# Recognition of a STAS Domain by a Nanobody

The target, a STAS domain-containing protein from an unclassified Amycolatopsis: MARSFKNIDTSGRSSLAVETRHPRPGQALVMVGGEVDLATAPRLADEVNALCRTPHHSVVVDLSGVNFLSVRGIAVLLSLQRHCREASTELSLIFSPAVRRILERLDSSEFFATSELLRPAPMRTGPSCRA

The starting binder, a nanobody numbered sequentially along its chain: QVQLQESGGGLVQAGESLRLSCAASGGTSSIDSMGWFRQAPGKEREFVASIAKFFNASYAMDFVKGRFTISRDNSKNTLYLQMNSLKPEDTAVYYCAATKLFTVRMNRDLVDYWGQGTQVTVSS

The predicted pose of the binder on its target:
Amino acid sequence: MARSFKNIDTSGRSSLAVETRHPRPGQALVMVGGEVDLATAPRLADEVNALCRTPHHSVVVDLSGVNFLSVRGIAVLLSLQRHCREASTELSLIFSPAVRRILERLDSSEFFATSELLRPAPMRTGPSCRA
Amino acid sequence: QVQLQESGGGLVQAGESLRLSCAASGGTSSIDSMGWFRQAPGKEREFVASIAKFFNASYAMDFVKGRFTISRDNSKNTLYLQMNSLKPEDTAVYYCAATKLFTVRMNRDLVDYWGQGTQVTVSS
């Protein structure tokens, strides 16, 4: 069970760094760096889920430090977008050049329009507004 | 330099439909979200609906949900607002808006570019 220590954000191997700050009441700033791949996407999901348990007026996710974003990572961002829409929370995402290029390639292939993996989930609305 | 040009406004009777268009030109590759705001006489400009470039993500305020549909043609860099079942309280100048950020429920202060506006008048 020594593998839990390999998930240190600063390790440099398939690494992800996430820092959440609250510059003003009701505002969250999530700064993300490194790679959001199959191995690290669950950690981003944990941070996003924790964020969604507390009500916010606005959320900014700064992905300017992200140099890779997998389909699994995209699904995490879609989950956040759906939560913010349902909670009437203002959401802004800042994409890195690498992430933007990935999204543009997927968009030009009509991936977002036809992929069942990225469709807005038919998941039931959770109790997000109370928290 | 990004430029936004609205069209499709006019005078209609309550219950009728209009389709607004907004053509974007210039350095549009940096635009991640587009939307519509409206301003009735004596009121502040208010958000109506938005759509992002990615994830096919869209959002509309409750006061227009079910009546207005926002859509985007990425190949033409054109934003549309289909306005059905129009009511006199929908009378306003409608503004196209664009921002360099992916955003849900667009905030007026995050808008980087505005169109000149197109008048929609709904008579009873």

The site combined a helical surface of the target, including Ile74, Leu78, Gln81, Arg85, Arg100, Leu103, Glu104, Asp107 and Phe112, with strand residues from Glu90 to Phe95. The binder's CDR1 and CDR2 faced mainly the helices, while CDR3 ran along the strand.

All structures and outcomes here are computed, with no affinity measurement behind them. Each mutant was compared with the template, the best design up to that point.

## Threonine 103 to tyrosine

The first substitution, threonine 103 to tyrosine in CDR3, worsened predicted binding and was not kept. The threonine had hydrogen-bonded to the backbone of target Leu91. The mutant could not be placed reliably, so its contacts are unknown, but a long aromatic side chain may fit poorly so near the strand.

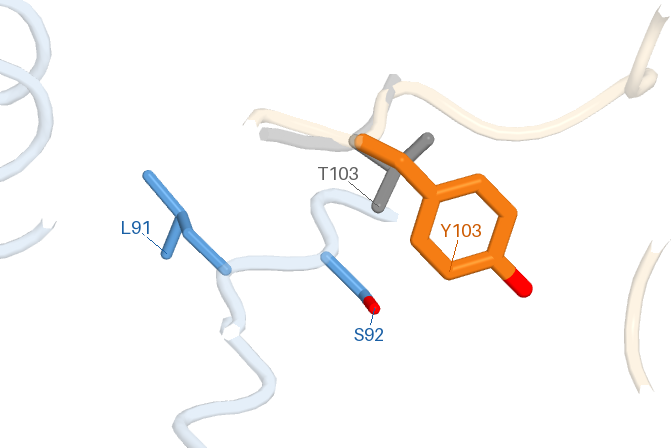
Threonine 103 to tyrosine beside target Leu91 and Ser92, with the old side chain gray, the new one orange and target residues blue. Throughout, dashed lines are the polar contacts of just the one model drawn; the description keeps to bonds found in a majority of the models.

## Lysine 100 to aspartate

With lysine 100 changed to aspartate in CDR3, the binder roughly matched the template in predicted affinity, and the template stood. Both side chains only grazed target Arg100, which may be why reversing the charge achieved so little. Nearby, binder Phe102 and Val104 lost some packing, while Arg105 gained some against target Ser88.

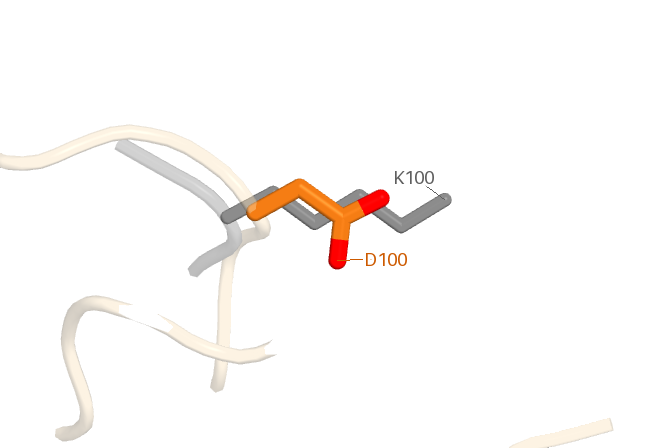
Lysine 100 to aspartate, with no target residue near enough to draw.

## Lysine 53 to leucine

Changing lysine 53 to leucine in CDR2 left the modelled hold on the target looser, and the lysine stayed. It had formed a salt bridge with target Glu104, which leucine cannot do. That loss may have mattered in this template, but no dependable model of the complex emerged to confirm it.

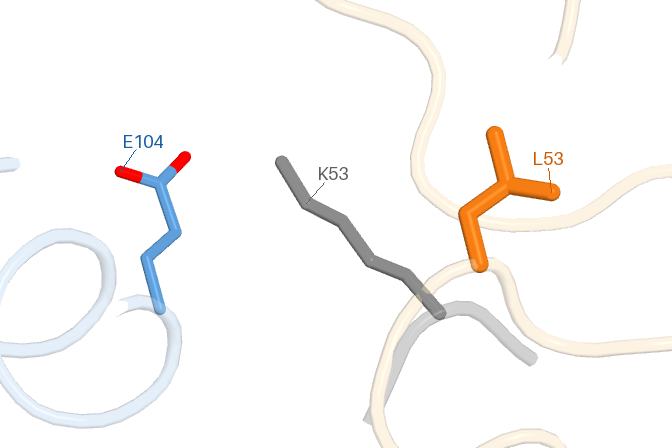
Lysine 53 to leucine, shown with target Glu104.

## Arginine 105 to lysine

When arginine 105 in CDR3 became lysine, binding was predicted to strengthen, and the mutant became the template. Lysine preserved the hydrogen bond to the backbone of target Ser88 and added packing against Ser88 and Glu90. Its slimmer tip probably settled more closely against the target while keeping the positive charge.

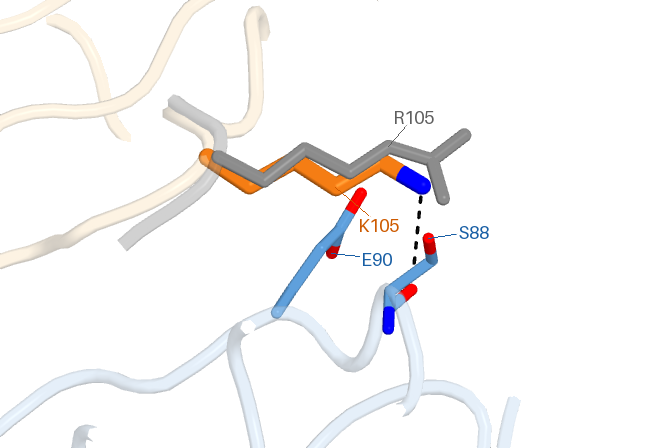
Arginine 105 to lysine, shown with target Ser88 and Glu90.

## Phenylalanine 55 to asparagine and tyrosine 59 to arginine

Together, phenylalanine 55 to asparagine and tyrosine 59 to arginine in CDR2 pushed predicted binding sharply downward, and both were discarded. Phe55 had rested among target Ile74, Leu78, Leu103 and Phe112, while Tyr59 had lain against target Arg85 and hydrogen-bonded to Ser88. The mutant's placement was uncertain. A polar amide in a hydrophobic pocket could be costly, as could a positive charge beside Arg85, and the effects cannot be separated.

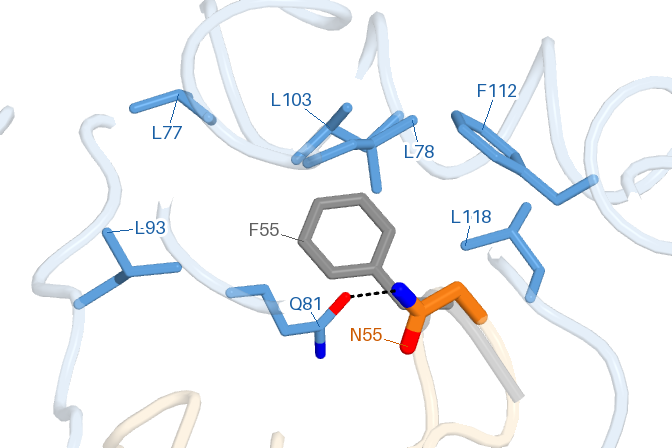
Phenylalanine 55 to asparagine, shown with target residues including Leu77, Leu78, Leu103 and Phe112.

## Phenylalanine 54 to lysine

The mutant carrying phenylalanine 54 to lysine in CDR2 was classed as strongly affinity-reducing by prediction and was set aside. The ring had packed against target Phe95, Leu103, Glu104, Asp107 and Phe112. No trustworthy arrangement was found for the mutant, but the neighboring acids evidently did not compensate for losing a broad nonpolar surface.

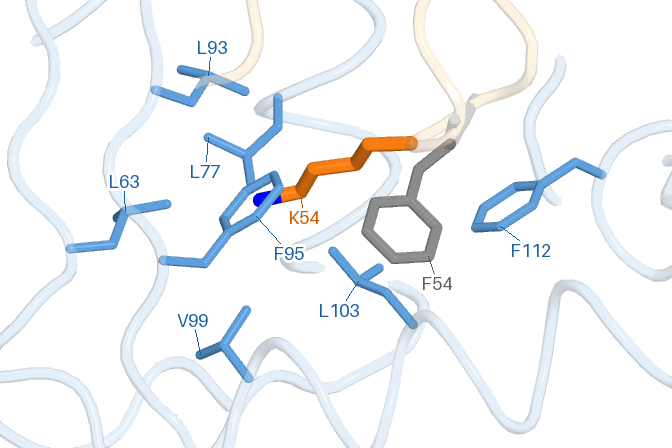
Phenylalanine 54 to lysine, laid onto the earlier design's pose, with target residues including Leu93, Phe95, Leu103 and Phe112.

## Lysine 53 to arginine and valine 104 to isoleucine

Next came lysine 53 to arginine with valine 104 to isoleucine, which improved computed binding and supplied the new template. Arg53 kept the salt bridge to target Glu104 and also packed against it, although it approached the like charge of target Arg100. In CDR3, Ile104 retained the backbone hydrogen bond with target Leu91 and extended its packing from Gln81 to Cys84, Arg85 and Leu91. Either larger side chain could have produced the gain.

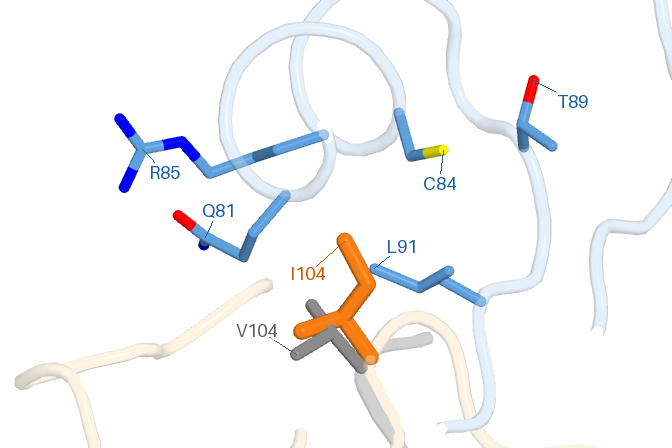
Valine 104 to isoleucine, shown with target Gln81, Cys84, Arg85, Thr89 and Leu91.

## Phenylalanine 55 to tryptophan

With phenylalanine 55 replaced by tryptophan, the binder was predicted to underperform the template badly, so phenylalanine remained. The indole still occupied the hydrophobic pocket, gaining target Ile74 and Leu93 while losing Leu77. However, binder Arg53, Phe54 and Ala57 lost packing against target Glu104, Phe112 and Gln81, respectively. The bulkier ring seems to have displaced its own neighbors.

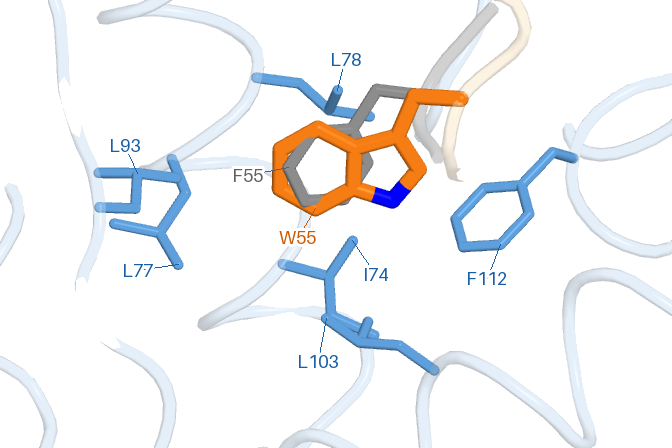
Phenylalanine 55 to tryptophan, shown with target Ile74, Leu77, Leu78, Leu93, Leu103 and Phe112.

## Phenylalanine 102 to tryptophan

Changing phenylalanine 102 to tryptophan in CDR3 left the modelled hold far tighter, and this mutant took over as template. Tryptophan kept the backbone hydrogen bond with target Leu93 and the packing on Leu93 and Phe95, but exchanged Gln81 for Leu91 and Ser92. Binder Leu101 also reached Ser92, while Arg53 lost its packing on target Glu104. The strand apparently offered room for a broader ring to lie along it.

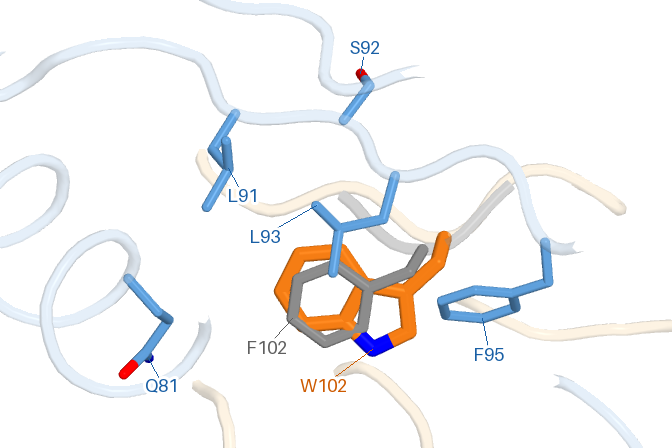
Phenylalanine 102 to tryptophan, shown with target Gln81, Leu91, Ser92, Leu93 and Phe95.

## Aspartate 32 to serine and alanine 57 to valine

When aspartate 32 to serine and alanine 57 to valine were applied, binding was expected to weaken, and neither was retained. In CDR1, the salt bridge with target Arg100 gave way to a hydrogen bond. In CDR2, valine met target Gln81 as alanine had, and binder Phe55, Tyr59 and Trp102 each lost some packing. The missing charge is a plausible cause, though valine may have contributed.

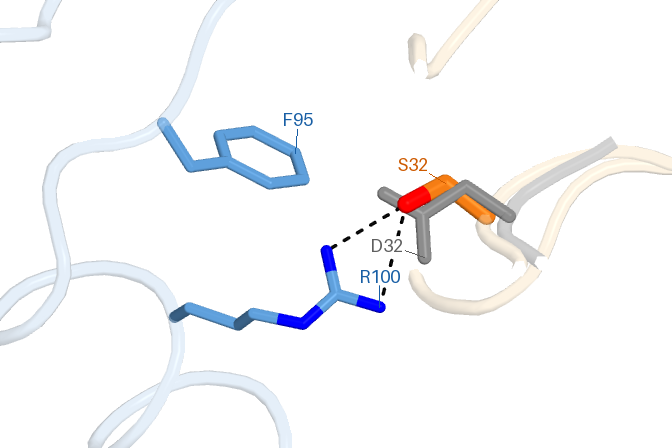
Aspartate 32 to serine, shown with target Phe95 and Arg100.

## Aspartate 32 to asparagine

On its own, aspartate 32 to asparagine pushed predicted binding downward, leaving the template unchanged. Asparagine has nearly the same shape and still hydrogen-bonded to target Arg100, but could not form the salt bridge. This comparison pointed to the negative charge itself as the useful feature.

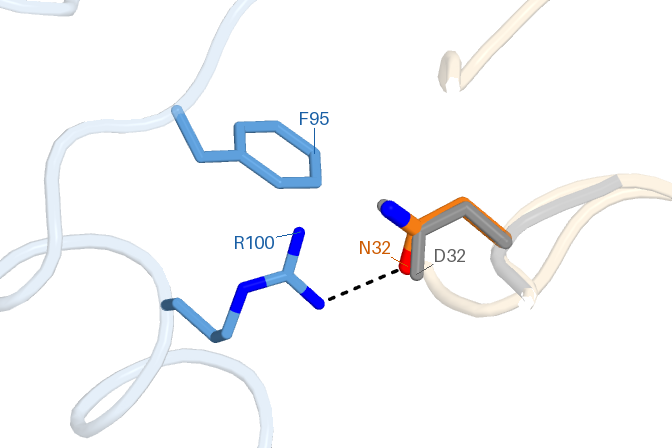
Aspartate 32 to asparagine, shown with target Phe95 and Arg100.

## Phenylalanine 54 to valine

Phenylalanine 54 to valine fell in the strongly affinity-reducing class by computation and was dropped. Valine still touched target Phe95 and Leu103 but no longer reached Glu104, Asp107 or Phe112. Binder Phe55 and Tyr59 also lost packing, although CDR3 gained some. Hydrophobicity alone appeared insufficient without the ring's reach.

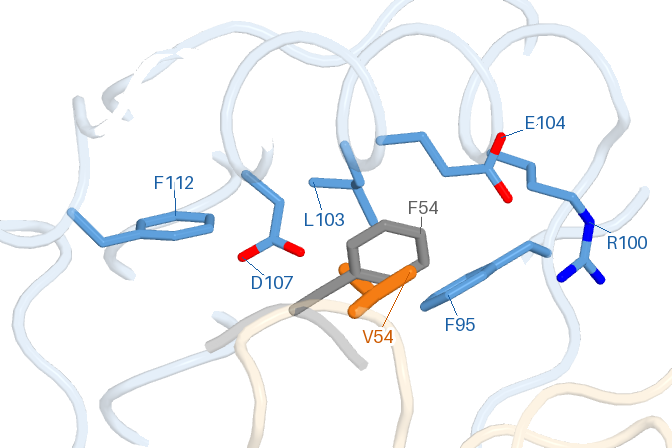
Phenylalanine 54 to valine, shown with target Phe95, Arg100, Leu103, Glu104, Asp107 and Phe112.

## Arginine 53 to isoleucine and phenylalanine 55 to leucine

For arginine 53 to isoleucine with phenylalanine 55 to leucine, predicted binding held about level, and the template was kept. Ile53 gave up salt bridges to target Glu104 and Asp107 but also removed the like charge near Arg100. Leu55 packed against target Leu78 and Phe112, a narrower footprint than the ring's, and its backbone hydrogen-bonded to Gln81. Gains and losses may have cancelled. Despite the earlier result with leucine 53, a positive charge there was not always needed.

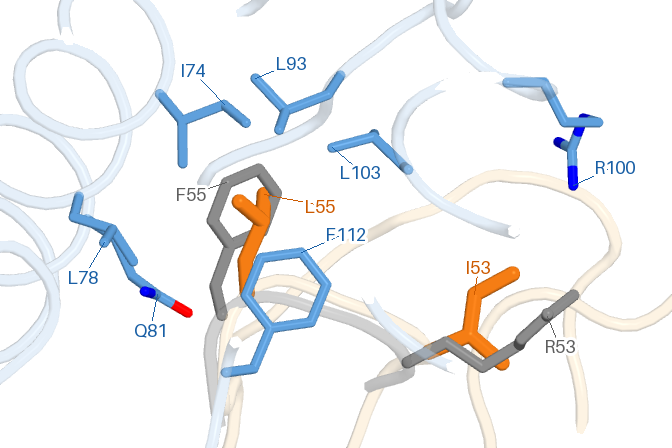
Arginine 53 to isoleucine and phenylalanine 55 to leucine, with target residues including Leu78, Gln81, Arg100 and Phe112.

## Aspartate 32 to glycine

With aspartate 32 changed to glycine, the binder fell far below the template in predicted affinity, and aspartate stayed. The salt bridge to target Arg100 vanished, with no lasting contact in its place. Serine and asparagine had at least offered a hydrogen bond, which may explain their smaller losses.

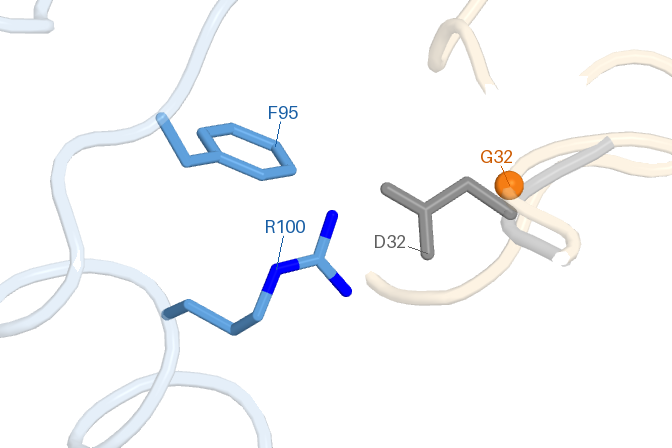
Aspartate 32 to glycine, shown with target Phe95 and Arg100.

## Phenylalanine 54 to glycine and asparagine 56 to glycine

Changing both phenylalanine 54 and asparagine 56 to glycine left the computed hold much looser, and the pair was not adopted. Gly54 only brushed target Leu103 and Asp107, and Gly56 lost the asparagine's faint contact with target Phe112 and Leu118. Binder Arg72 gained a salt bridge to target Asp107, but Arg53 lost its bridge to Glu104 and Phe55 lost packing. The result agreed with the other substitutions at position 54, though added loop flexibility may also have counted.

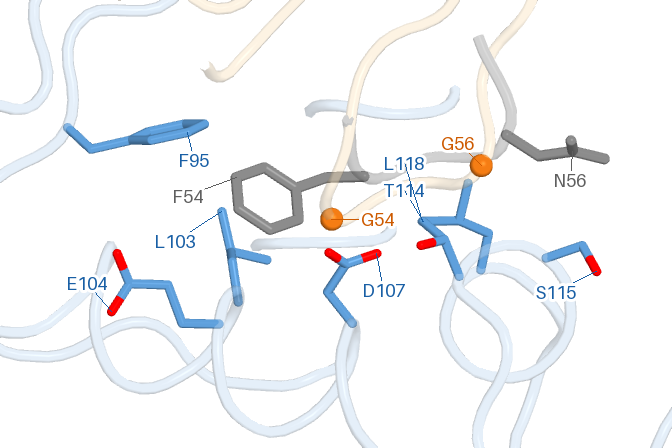
Phenylalanine 54 and asparagine 56 to glycine, with target residues including Phe95, Leu103, Asp107 and Leu118.

## The resulting design

The best design overall carried lysine 53 to arginine, phenylalanine 102 to tryptophan, valine 104 to isoleucine and arginine 105 to lysine. It had a confidently modelled interface and was predicted to bind far better than the starting nanobody.

Its sequence: QVQLQESGGGLVQAGESLRLSCAASGGTSSIDSMGWFRQAPGKEREFVASIARFFNASYAMDFVKGRFTISRDNSKNTLYLQMNSLKPEDTAVYYCAATKLWTIKMNRDLVDYWGQGTQVTVSS

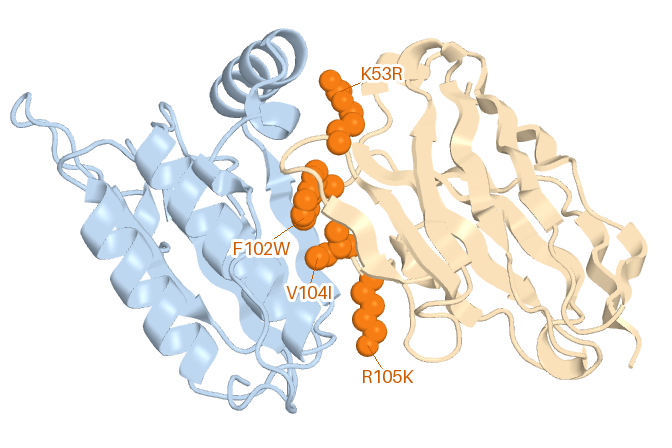
The final complex, with the target pale blue, the binder pale orange and side chains that differ from the start as orange spheres.

## What the target wants

The predictions favor a binder that engages both the helices and the strand. On the helical side, they favor aspartate at binder position 32 opposite target Arg100, phenylalanine at 54, and a medium-sized hydrophobic residue at 55. Arginine at 53 suits target Glu104 and Asp107, although isoleucine there was tolerated together with leucine at 55.

Along the strand, they favor tryptophan at binder position 102, threonine at 103 and lysine at 105, with backbone hydrogen bonds to target Leu91 and Leu93 intact. Isoleucine at 104 also fits, though it was introduced only alongside arginine 53.

They argue against removing the charge at binder position 32, placing a small or charged residue at 54, or putting tryptophan at 55 or tyrosine at 103. A polar residue at 55 is suspect too, on the evidence of a double mutant.